# Substitutions in a minibinder against a DUF922 protein

The starting design is a 63-residue minibinder, modelled with its first strand lying along a strand of the target, a DUF922 domain-containing protein from Bacteroidota. Nothing here was tested at the bench: structures and effects on binding alike are a model's predictions.

Target: MLRVIILIFLSFFLVQDEPTISWNATDKLNWSDFQAEPKTYEDVIAVTASGLSFGYSTKRFSTGRIEYEFDVTAHFYPDKSWYVKEHVTDITLSHERLHFDITELHARKFRQRVSSFKFSQKIDDEMESLNAEIHDELRVMQNQYDLETSHSRLVPQQLKWQEYIKSELKKLNKFSY

Starting design: MSFKEILKKIVEAASKIEPGESVTLEIRETDADGNRYYFKARLRRSKDGTKVYLEYAEFRKEK

Backbone model:
């Protein structure tokens, strides 16, 4: 009979679930999902708090064999996202939705790179490097998006970005969950 | 990092070790805020295959 004795490690961790919304192709964000208090000291009228959570596990067997599992998810954080009701429009909502789409795009890029990477005994360093690359690319694209659209104020650029991201997501459709 | 997910990975790892062998399971997670979570456990199956021992466990949260 196999027994697993796990009682000791219960004293070593505290895990809290933060409320999140996982990215979904059909269930788009709505303003009711933006639940944080607006910040009145900024020019910004809406904030999408989204990001990647990623995890991996390794099993290093005494035989020398290594197995790994990888998971990455794009999350939206309702309790950190907000809007100024008096100032937002439908274009504002489209802009915030695309911030989350850009985050999903980078989840798919991460999955693609992991799927093609030839991991070694240095998998922890290799995974950390991939993670750093993806987060830097995500940060750059999110900043470029806001710069080029002037935070949704430039409608032609907003629409151009929406088509661009839609196309990029389709190219990586096989890395969707 | 949920407790339920860690337990599932421990049970899975335990099921994969041969009698007299061991496995080191490491779980790393980074949330969207950049909080890093780390879990490590070393499991060993007895030579007769009837028991699995937890030899070491560690959990860390980093910022």
């Amino acid at each position: 009979m196999l027994r697993v004795i796990i009682l000791i490690f219960l004293s070593f961790f505290l895990v809290q679930d933060e409320p999140t919304i996982s990215w979904n192709a059909t269930d788009k964000l709505n303003w009711s999902d933006f639940q944080a208090e607006p910040k009145t000291y900024e020019d910004v009228i809406a904030v999408t708090a989204s990001g990647l959570s990623f995890g991996y596990s390794t099993k290093r067997f005494s035989t020398g064999r290594i197995e790994y599992e990888f998971d990455v998810t794009a999350h939206f954080y309702p309790d950190k996202s907000w809007y100024v009701k008096e100032h937002v429009t439908d274009i504002t909502l489209s802009h915030e939705r695309l911030h989350f789409d850009i985050t999903e795009l980078h989840a798919r890029k991460f999955r693609q790179r992991v799927s093609s990477f030839k991991f070694s005994q240095k998998i922890d360093d290799e995974m950390e490097s991939l993670n750093a690359e993806i987060h830097d690319e995500l940060r750059v694209m999110q900043n470029q998006y806001d710069l080029e659209t002037s935070h949704s104020r430039l409608v032609p650029q907003q629409l151009k970005w929406q088509e661009y991201i839609k196309s990029e997501l389709k190219k990586l459709n096989k890395f969707s969950y | 990092m949920s407790f339920k997910e860690i337990l599932k990975k421990i049970v899975e790892a335990a099921s994969k070790i041969e009698p007299g062998e061991s496995v080191t399971l490491e779980i790393r997670e980074t949330d969207a805020d950049g909080n890093r979570y780390y879990f490590k456990a070393r499991l060993r199956r007895s030579k007769d295959g009837t028991k699995v021992y937890l030899e070491y466990a560690e959990f860390r949260k980093e910022k």

Binder residues Ser22 to Thr30 form backbone hydrogen bonds with the target between Ser62 and Phe54. The loop that follows reaches target Tyr77 and Lys80, while binder Phe3, Phe39, Leu54 and Phe59 meet the target's N-terminal helical region. Each mutant is made from, and compared with, the current lead, initially this design.

## Thr24Pro + Arg28Leu + Asp33Val

Binder Thr24 pairs with target Arg60, Arg28 engages Tyr56 and Asp124, and Asp33 forms a salt bridge with Lys80. What follows from replacing all three?

The modelled interface deteriorates sharply, and the mutant cannot be placed reliably. Proline lacks a backbone NH and may disrupt strand pairing, though the other substitutions could contribute.

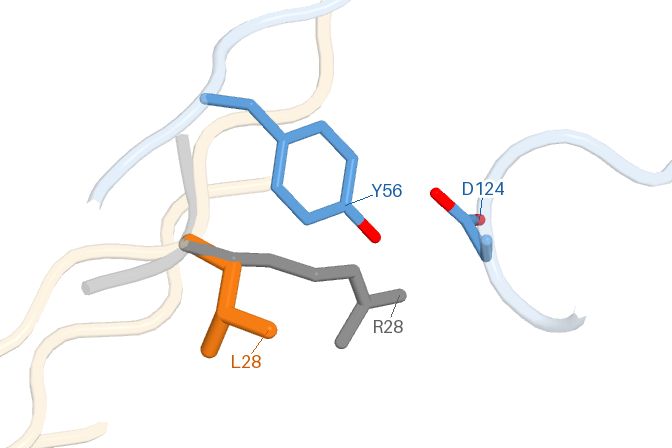
Arg28Leu is overlaid on the earlier pose near Tyr56 and Asp124, with the old side chain gray, the new one orange and target residues blue. Here and below, any dashes link polar atoms that lie close in one sampled model; the text goes by what most predictions agree on, which may be fewer bonds.

## Phe59Ala

Phe59, on the binder's third strand, rests against target Phe12 and Phe13. How does alanine compare?

Computed binding goes down. Ala59 reaches only Phe13, probably because a methyl group covers much less greasy surface than a ring.

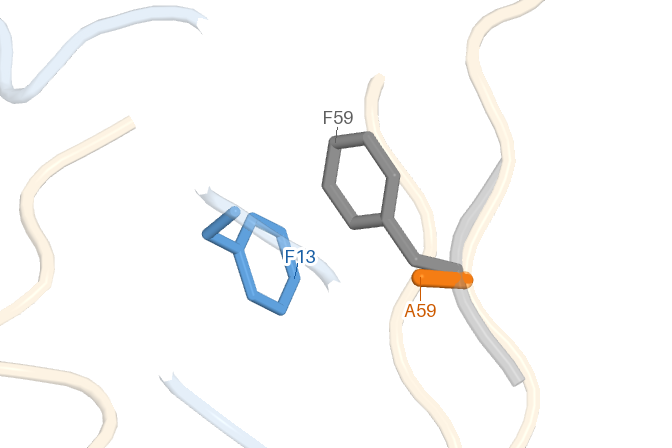
Phe59Ala is shown by target Phe13, with the old binder overlaid on the new pose.

## Asp33Arg

In the binder's loop, Asp33 lies between attractive target Lys80 and repulsive Glu18. What does reversing its charge do?

Predicted binding is essentially unchanged. Arginine touches target Tyr77 and forms salt bridges with Glu18 and Asp79, but now faces a like charge in Lys80, so gains and costs may cancel.

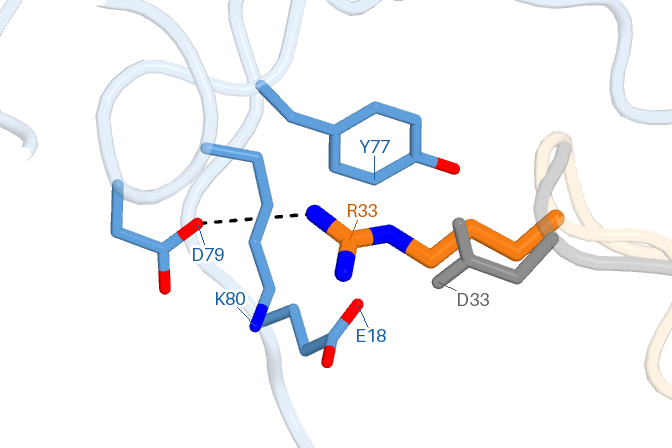
Asp33Arg is shown with target Glu18, Tyr77, Asp79 and Lys80.

## Glu12Phe + Arg28Gln + Arg36Asn

Binder Glu12 sits near the like-charged target Glu69, while Arg28 and Arg36 bridge to Asp124 and Glu128. What happens when all three become neutral?

The mutant scores far below the current lead. The binder shifts: Gln28 pairs with target Phe54 instead of Tyr56 and hydrogen-bonds to Asn131, Asn36 has no stable partner, and Phe12 only grazes Glu69. Losing the salt bridges plausibly unsettles the strand's alignment.

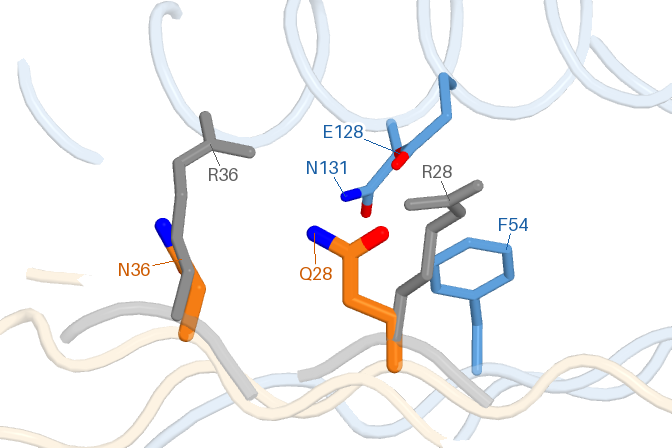
Arg28Gln and Arg36Asn appear with target Phe54, Glu128 and Asn131, the old binder overlaid on the new pose.

## Ala13Gly + Arg45Gln + Leu54Val

Binder Ala13 touches target Lys59, Arg45 has no lasting partner, and Leu54 meets Ile5 and Phe9. How do smaller side chains fare?

Predicted binding is greatly reduced. Gly13 hardly reaches the target, Gln45 stays unengaged, and Val54 keeps only Ile5. Thinner packing and a glycine-loosened helix could both contribute.

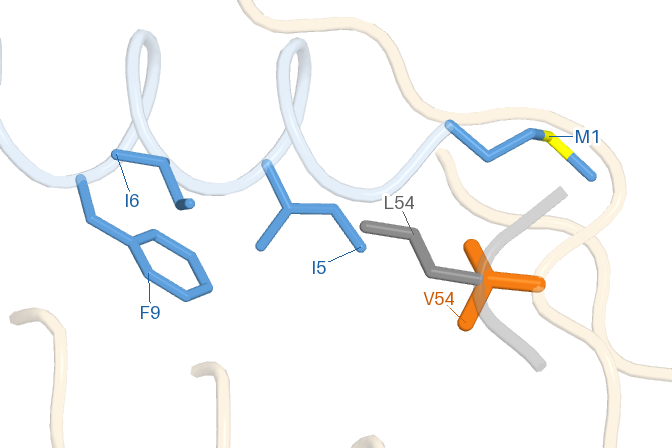
Leu54Val is shown with target Met1, Ile5, Ile6 and Phe9.

## Leu54Val

What if binder Leu54, against target Ile5 and Phe9, is shortened on its own?

This is predicted to weaken binding, though less than the triple substitution. Val54 merely brushes target Met1, suggesting that valine is too short for this hydrophobic surface.

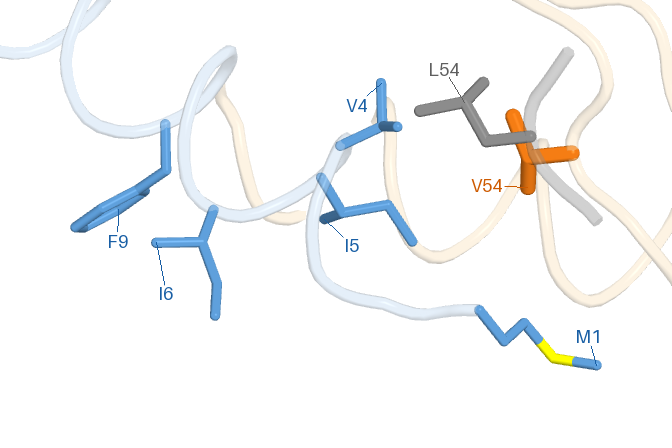
Leu54Val is shown with target Met1, Val4, Ile5, Ile6 and Phe9.

## Asp33Leu

Binder Asp33 has a salt bridge to target Lys80 and an acidic neighbor in Glu18. What does a hydrocarbon side chain do here?

The modelled interface improves, and this mutant becomes the current lead. Leu33 nestles against target Glu18, Tyr77 and Lys80. It probably benefits from their ring and chain carbons without the repulsion that either aspartate or arginine meets.

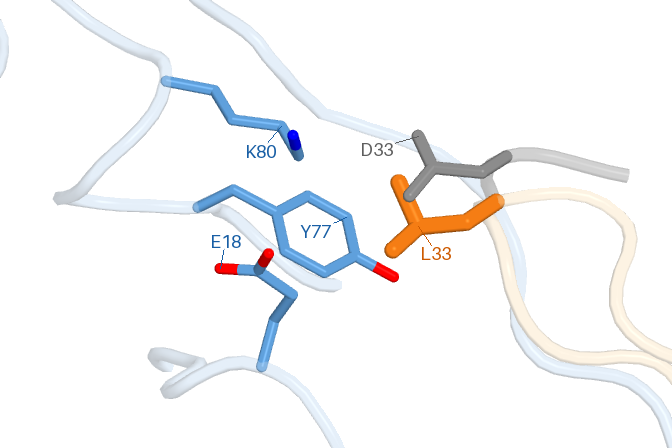
Asp33Leu is shown with target Glu18, Tyr77 and Lys80.

## Phe59Trp

Binder Phe59 now lies against target Ser11 and Phe12. Does a larger ring change anything?

The mutant scores about level with the current lead and is not kept. Tryptophan also reaches target Val15, but phenylalanine apparently supplies enough bulk already.

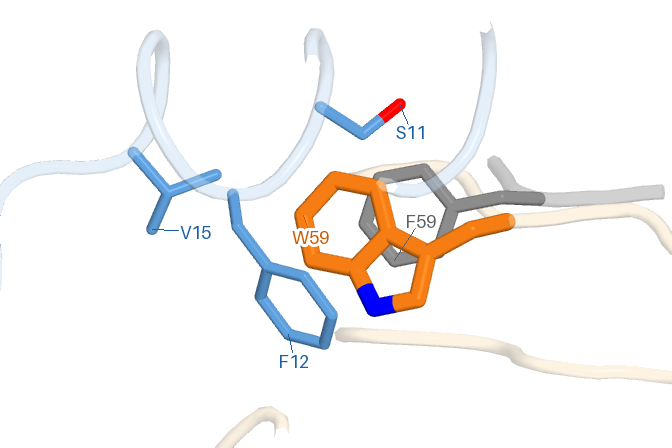
Phe59Trp is shown with target Ser11, Phe12 and Val15.

## Arg28Ser

On the binder's first strand, Arg28 pairs with and leans on target Tyr56 and bridges to Asp124. How does serine compare?

Computed binding falls. The Tyr56 contacts survive, but the Asp124 salt bridge disappears, as does that between binder Glu26 and target Arg60. Arginine's charge and reach therefore seem to matter beyond backbone pairing.

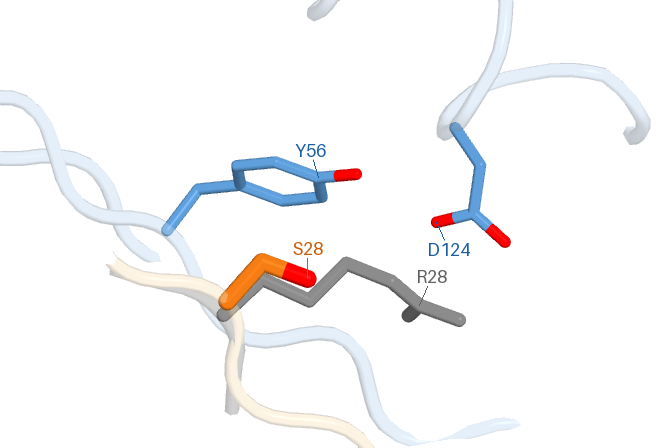
Arg28Ser is shown with target Tyr56 and Asp124.

## Lys16Glu + Ala32Gly + Tyr53Leu

Binder Lys16 bridges to target Glu67 but sits near Lys59. Ala32 touches target Gly51, Leu52 and Tyr77, and Tyr53 has no stable partner. What is the combined effect of replacing them?

Predicted binding is improved, and all three substitutions join the current lead. Glu16 bridges to target Lys59, still touches Phe61, and now faces a like charge in Glu67. Gly32 keeps the backbone hydrogen bonds to Leu52 and Tyr77, while Leu53 skims Met1. A better charge pairing or a more pliable loop might explain the gain, but no substitution is isolated.

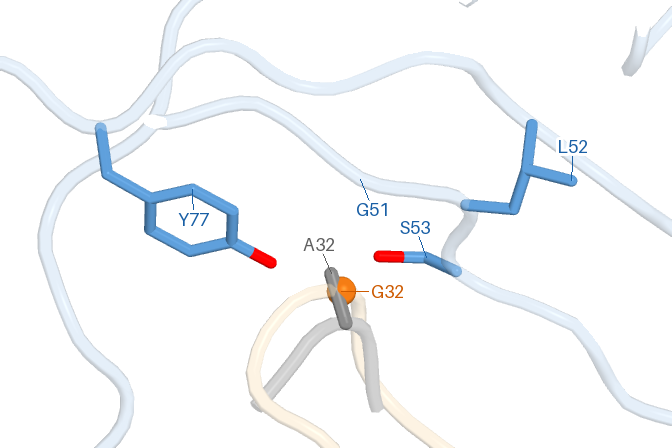
Ala32Gly is shown with target Gly51, Leu52, Ser53 and Tyr77.

## Glu55Lys

Glu55, on the binder's third strand, makes no lasting target contact. Does its charge matter?

Computed binding holds steady, and the current lead stays. Lysine finds no partner either, which probably explains the indifference.

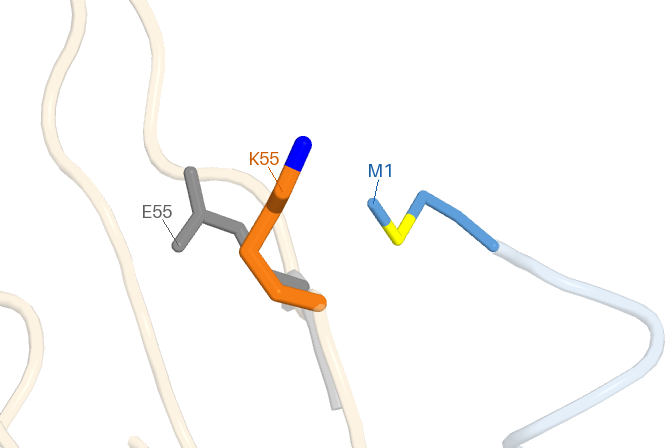
Glu55Lys is shown with target Met1.

## Phe3Leu

Phe3, in the binder's helix, sits against target Phe9 and Phe12. What happens without its ring?

Predicted binding is about the same, so Phe3 remains. Leucine keeps both partners and adds target Ile8, suggesting that aromaticity is dispensable here.

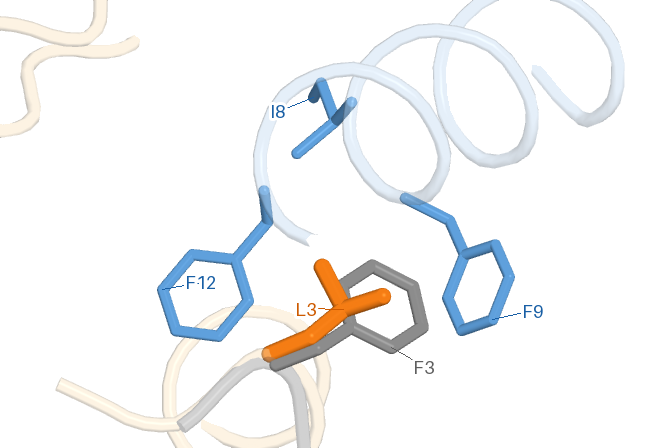
Phe3Leu is shown with target Ile8, Phe9 and Phe12.

## Leu33Asn

Binder Leu33 contacts target Glu18, Tyr77 and Lys80. How does a polar residue of similar size fare?

The modelled interface deteriorates. Asn33 still touches Tyr77 and hydrogen-bonds to Glu18 and Lys80, but bonds that compete with water may be worth less than leucine's nonpolar contact.

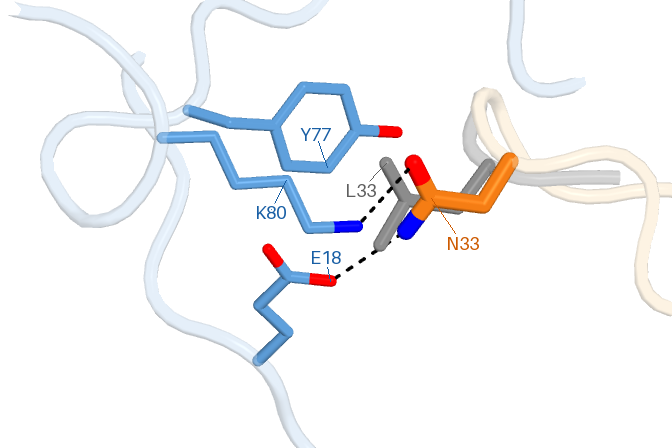
Leu33Asn is shown with target Glu18, Tyr77 and Lys80.

## Ile17Leu + Leu54Tyr + Ala57Tyr

Binder Ile17 touches target Phe61, Leu54 now meets Met1 and Val4, and Ala57 meets Ile8. What do an isomer swap and two added rings bring?

The mutant scores below the current lead. Leu17 retains Phe61, and both tyrosines lie against target Val4 and Ile8. Crowding is possible, but the contacts give no clear explanation.

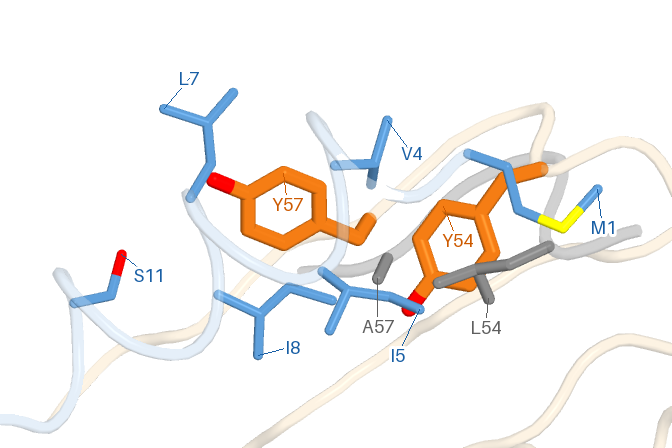
Leu54Tyr and Ala57Tyr are shown with target Met1, Val4, Ile5, Leu7, Ile8 and Ser11.

## Thr30Val + Leu33Tyr + Phe59Tyr

Binder Thr30 pairs with target Phe54, Leu33 sits by Glu18, Tyr77 and Lys80, and Phe59 covers Ser11, Phe12 and Val15. How does this trio of substitutions compare?

Together they are predicted to weaken binding. Val30 and Tyr33 keep the same partners, but Tyr59 moves to target Phe13, and binder Met1 and Ile6 lose target Phe12. That rearrangement may be the cost, although its cause is unresolved.

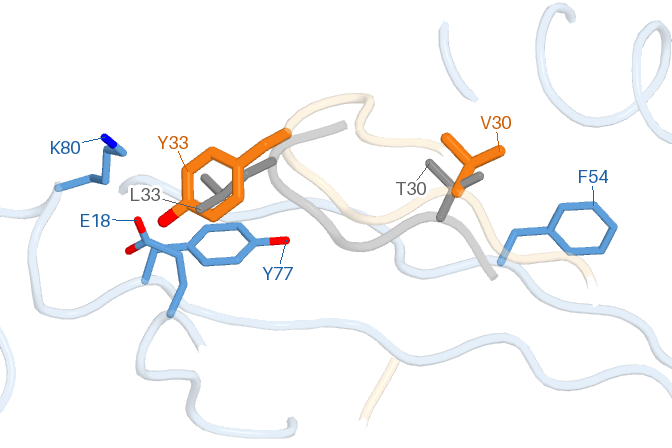
Leu33Tyr and Thr30Val are shown with target Glu18, Phe54, Tyr77 and Lys80.

## Phe3Arg

What happens if binder Phe3, next to target Phe9 and Phe12, gives way to a charged residue?

Predicted binding barely moves, and the substitution is not adopted. Arg3 lies along target Phe13 and hydrogen-bonds to its backbone, perhaps compensating for the lost contacts.

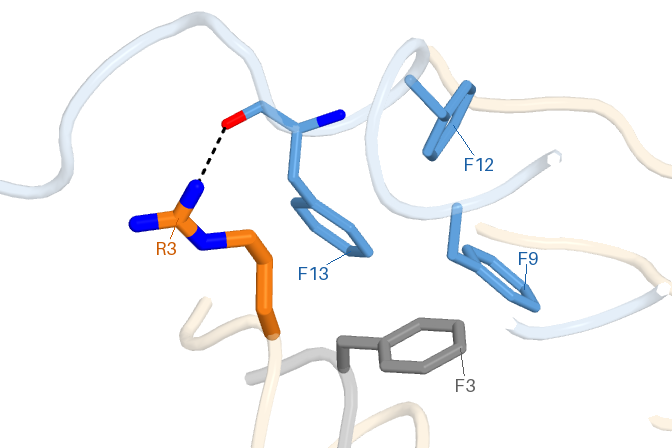
Phe3Arg is shown with target Phe9, Phe12 and Phe13.

## Glu29Phe

Glu29, on the binder's first strand, touches target Gly55. What difference does a ring make?

Computed binding stays roughly level, leaving the current lead in place. Phe29 makes only glancing contact with target Phe54 and Gly55, so it apparently finds little to bury.

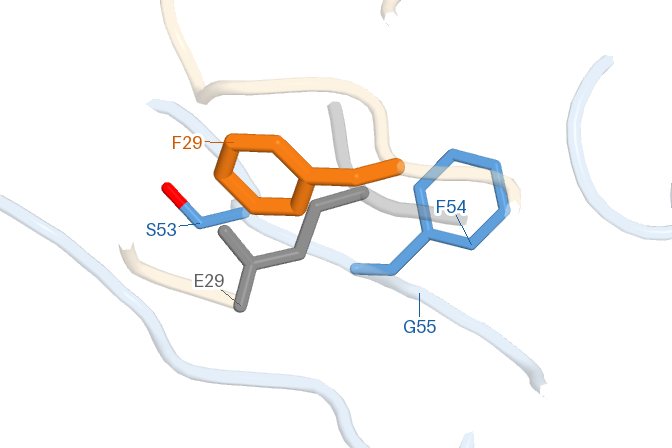
Glu29Phe is shown with target Ser53, Phe54 and Gly55.

## Ile6Glu + Lys9Leu + Leu33Met

Binder Ile6 touches target Phe12, Lys9 meets Ser57 and bridges to Glu69, and Leu33 contacts Glu18, Tyr77 and Lys80. What results from changing all three?

Predicted binding is reduced. The binder shifts, Glu6 and Leu9 scarcely reach the target, and Met33 loses Glu18. A charge beside a greasy surface and the missing salt bridge are both plausible causes.

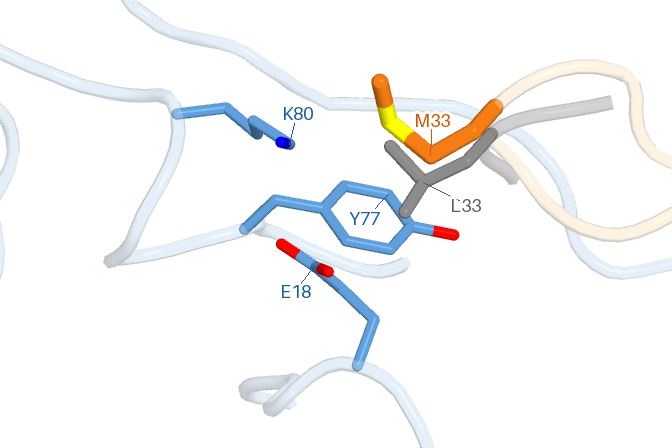
Leu33Met is shown with target Glu18, Tyr77 and Lys80.

## The resulting design

The best design carries Lys16Glu + Ala32Gly + Asp33Leu + Tyr53Leu. It scores far above the start in predicted binding, and its interface is modelled with confidence.

Final sequence: MSFKEILKKIVEAASEIEPGESVTLEIRETDGLGNRYYFKARLRRSKDGTKVLLEYAEFRKEK

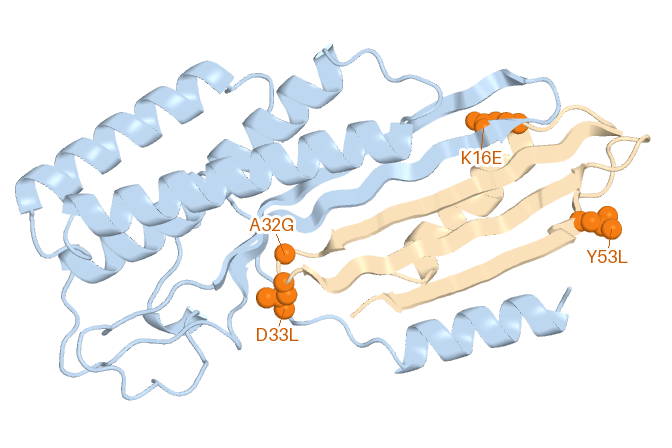
The final complex is shown with the target pale blue, the binder pale orange and side chains that differ from the start as orange spheres.

## What the target wants

The predictions favor an unbroken binder strand paired with target Phe54 to Ser62, with Arg28 reaching target Asp124. The salt bridges from binder Lys9 to Glu69 and Arg36 to Glu128 look worth keeping, though neither position is changed alone.

At binder position 33, the predictions prefer leucine against target Glu18, Tyr77 and Lys80. Facing the target's N-terminal region, they favor leucine at 54 and phenylalanine or tryptophan at 59. Glu16, Gly32 and Leu53 are supported only as a set, while positions 3, 29 and 55 tolerate the replacements tried.

The predictions argue against shrinking binder residues 28, 54 or 59, and against aspartate or asparagine at 33. More tentatively, since these come only in combinations, they discourage proline in the pairing strand, glycine at 13 and paired tyrosines at 54 and 57.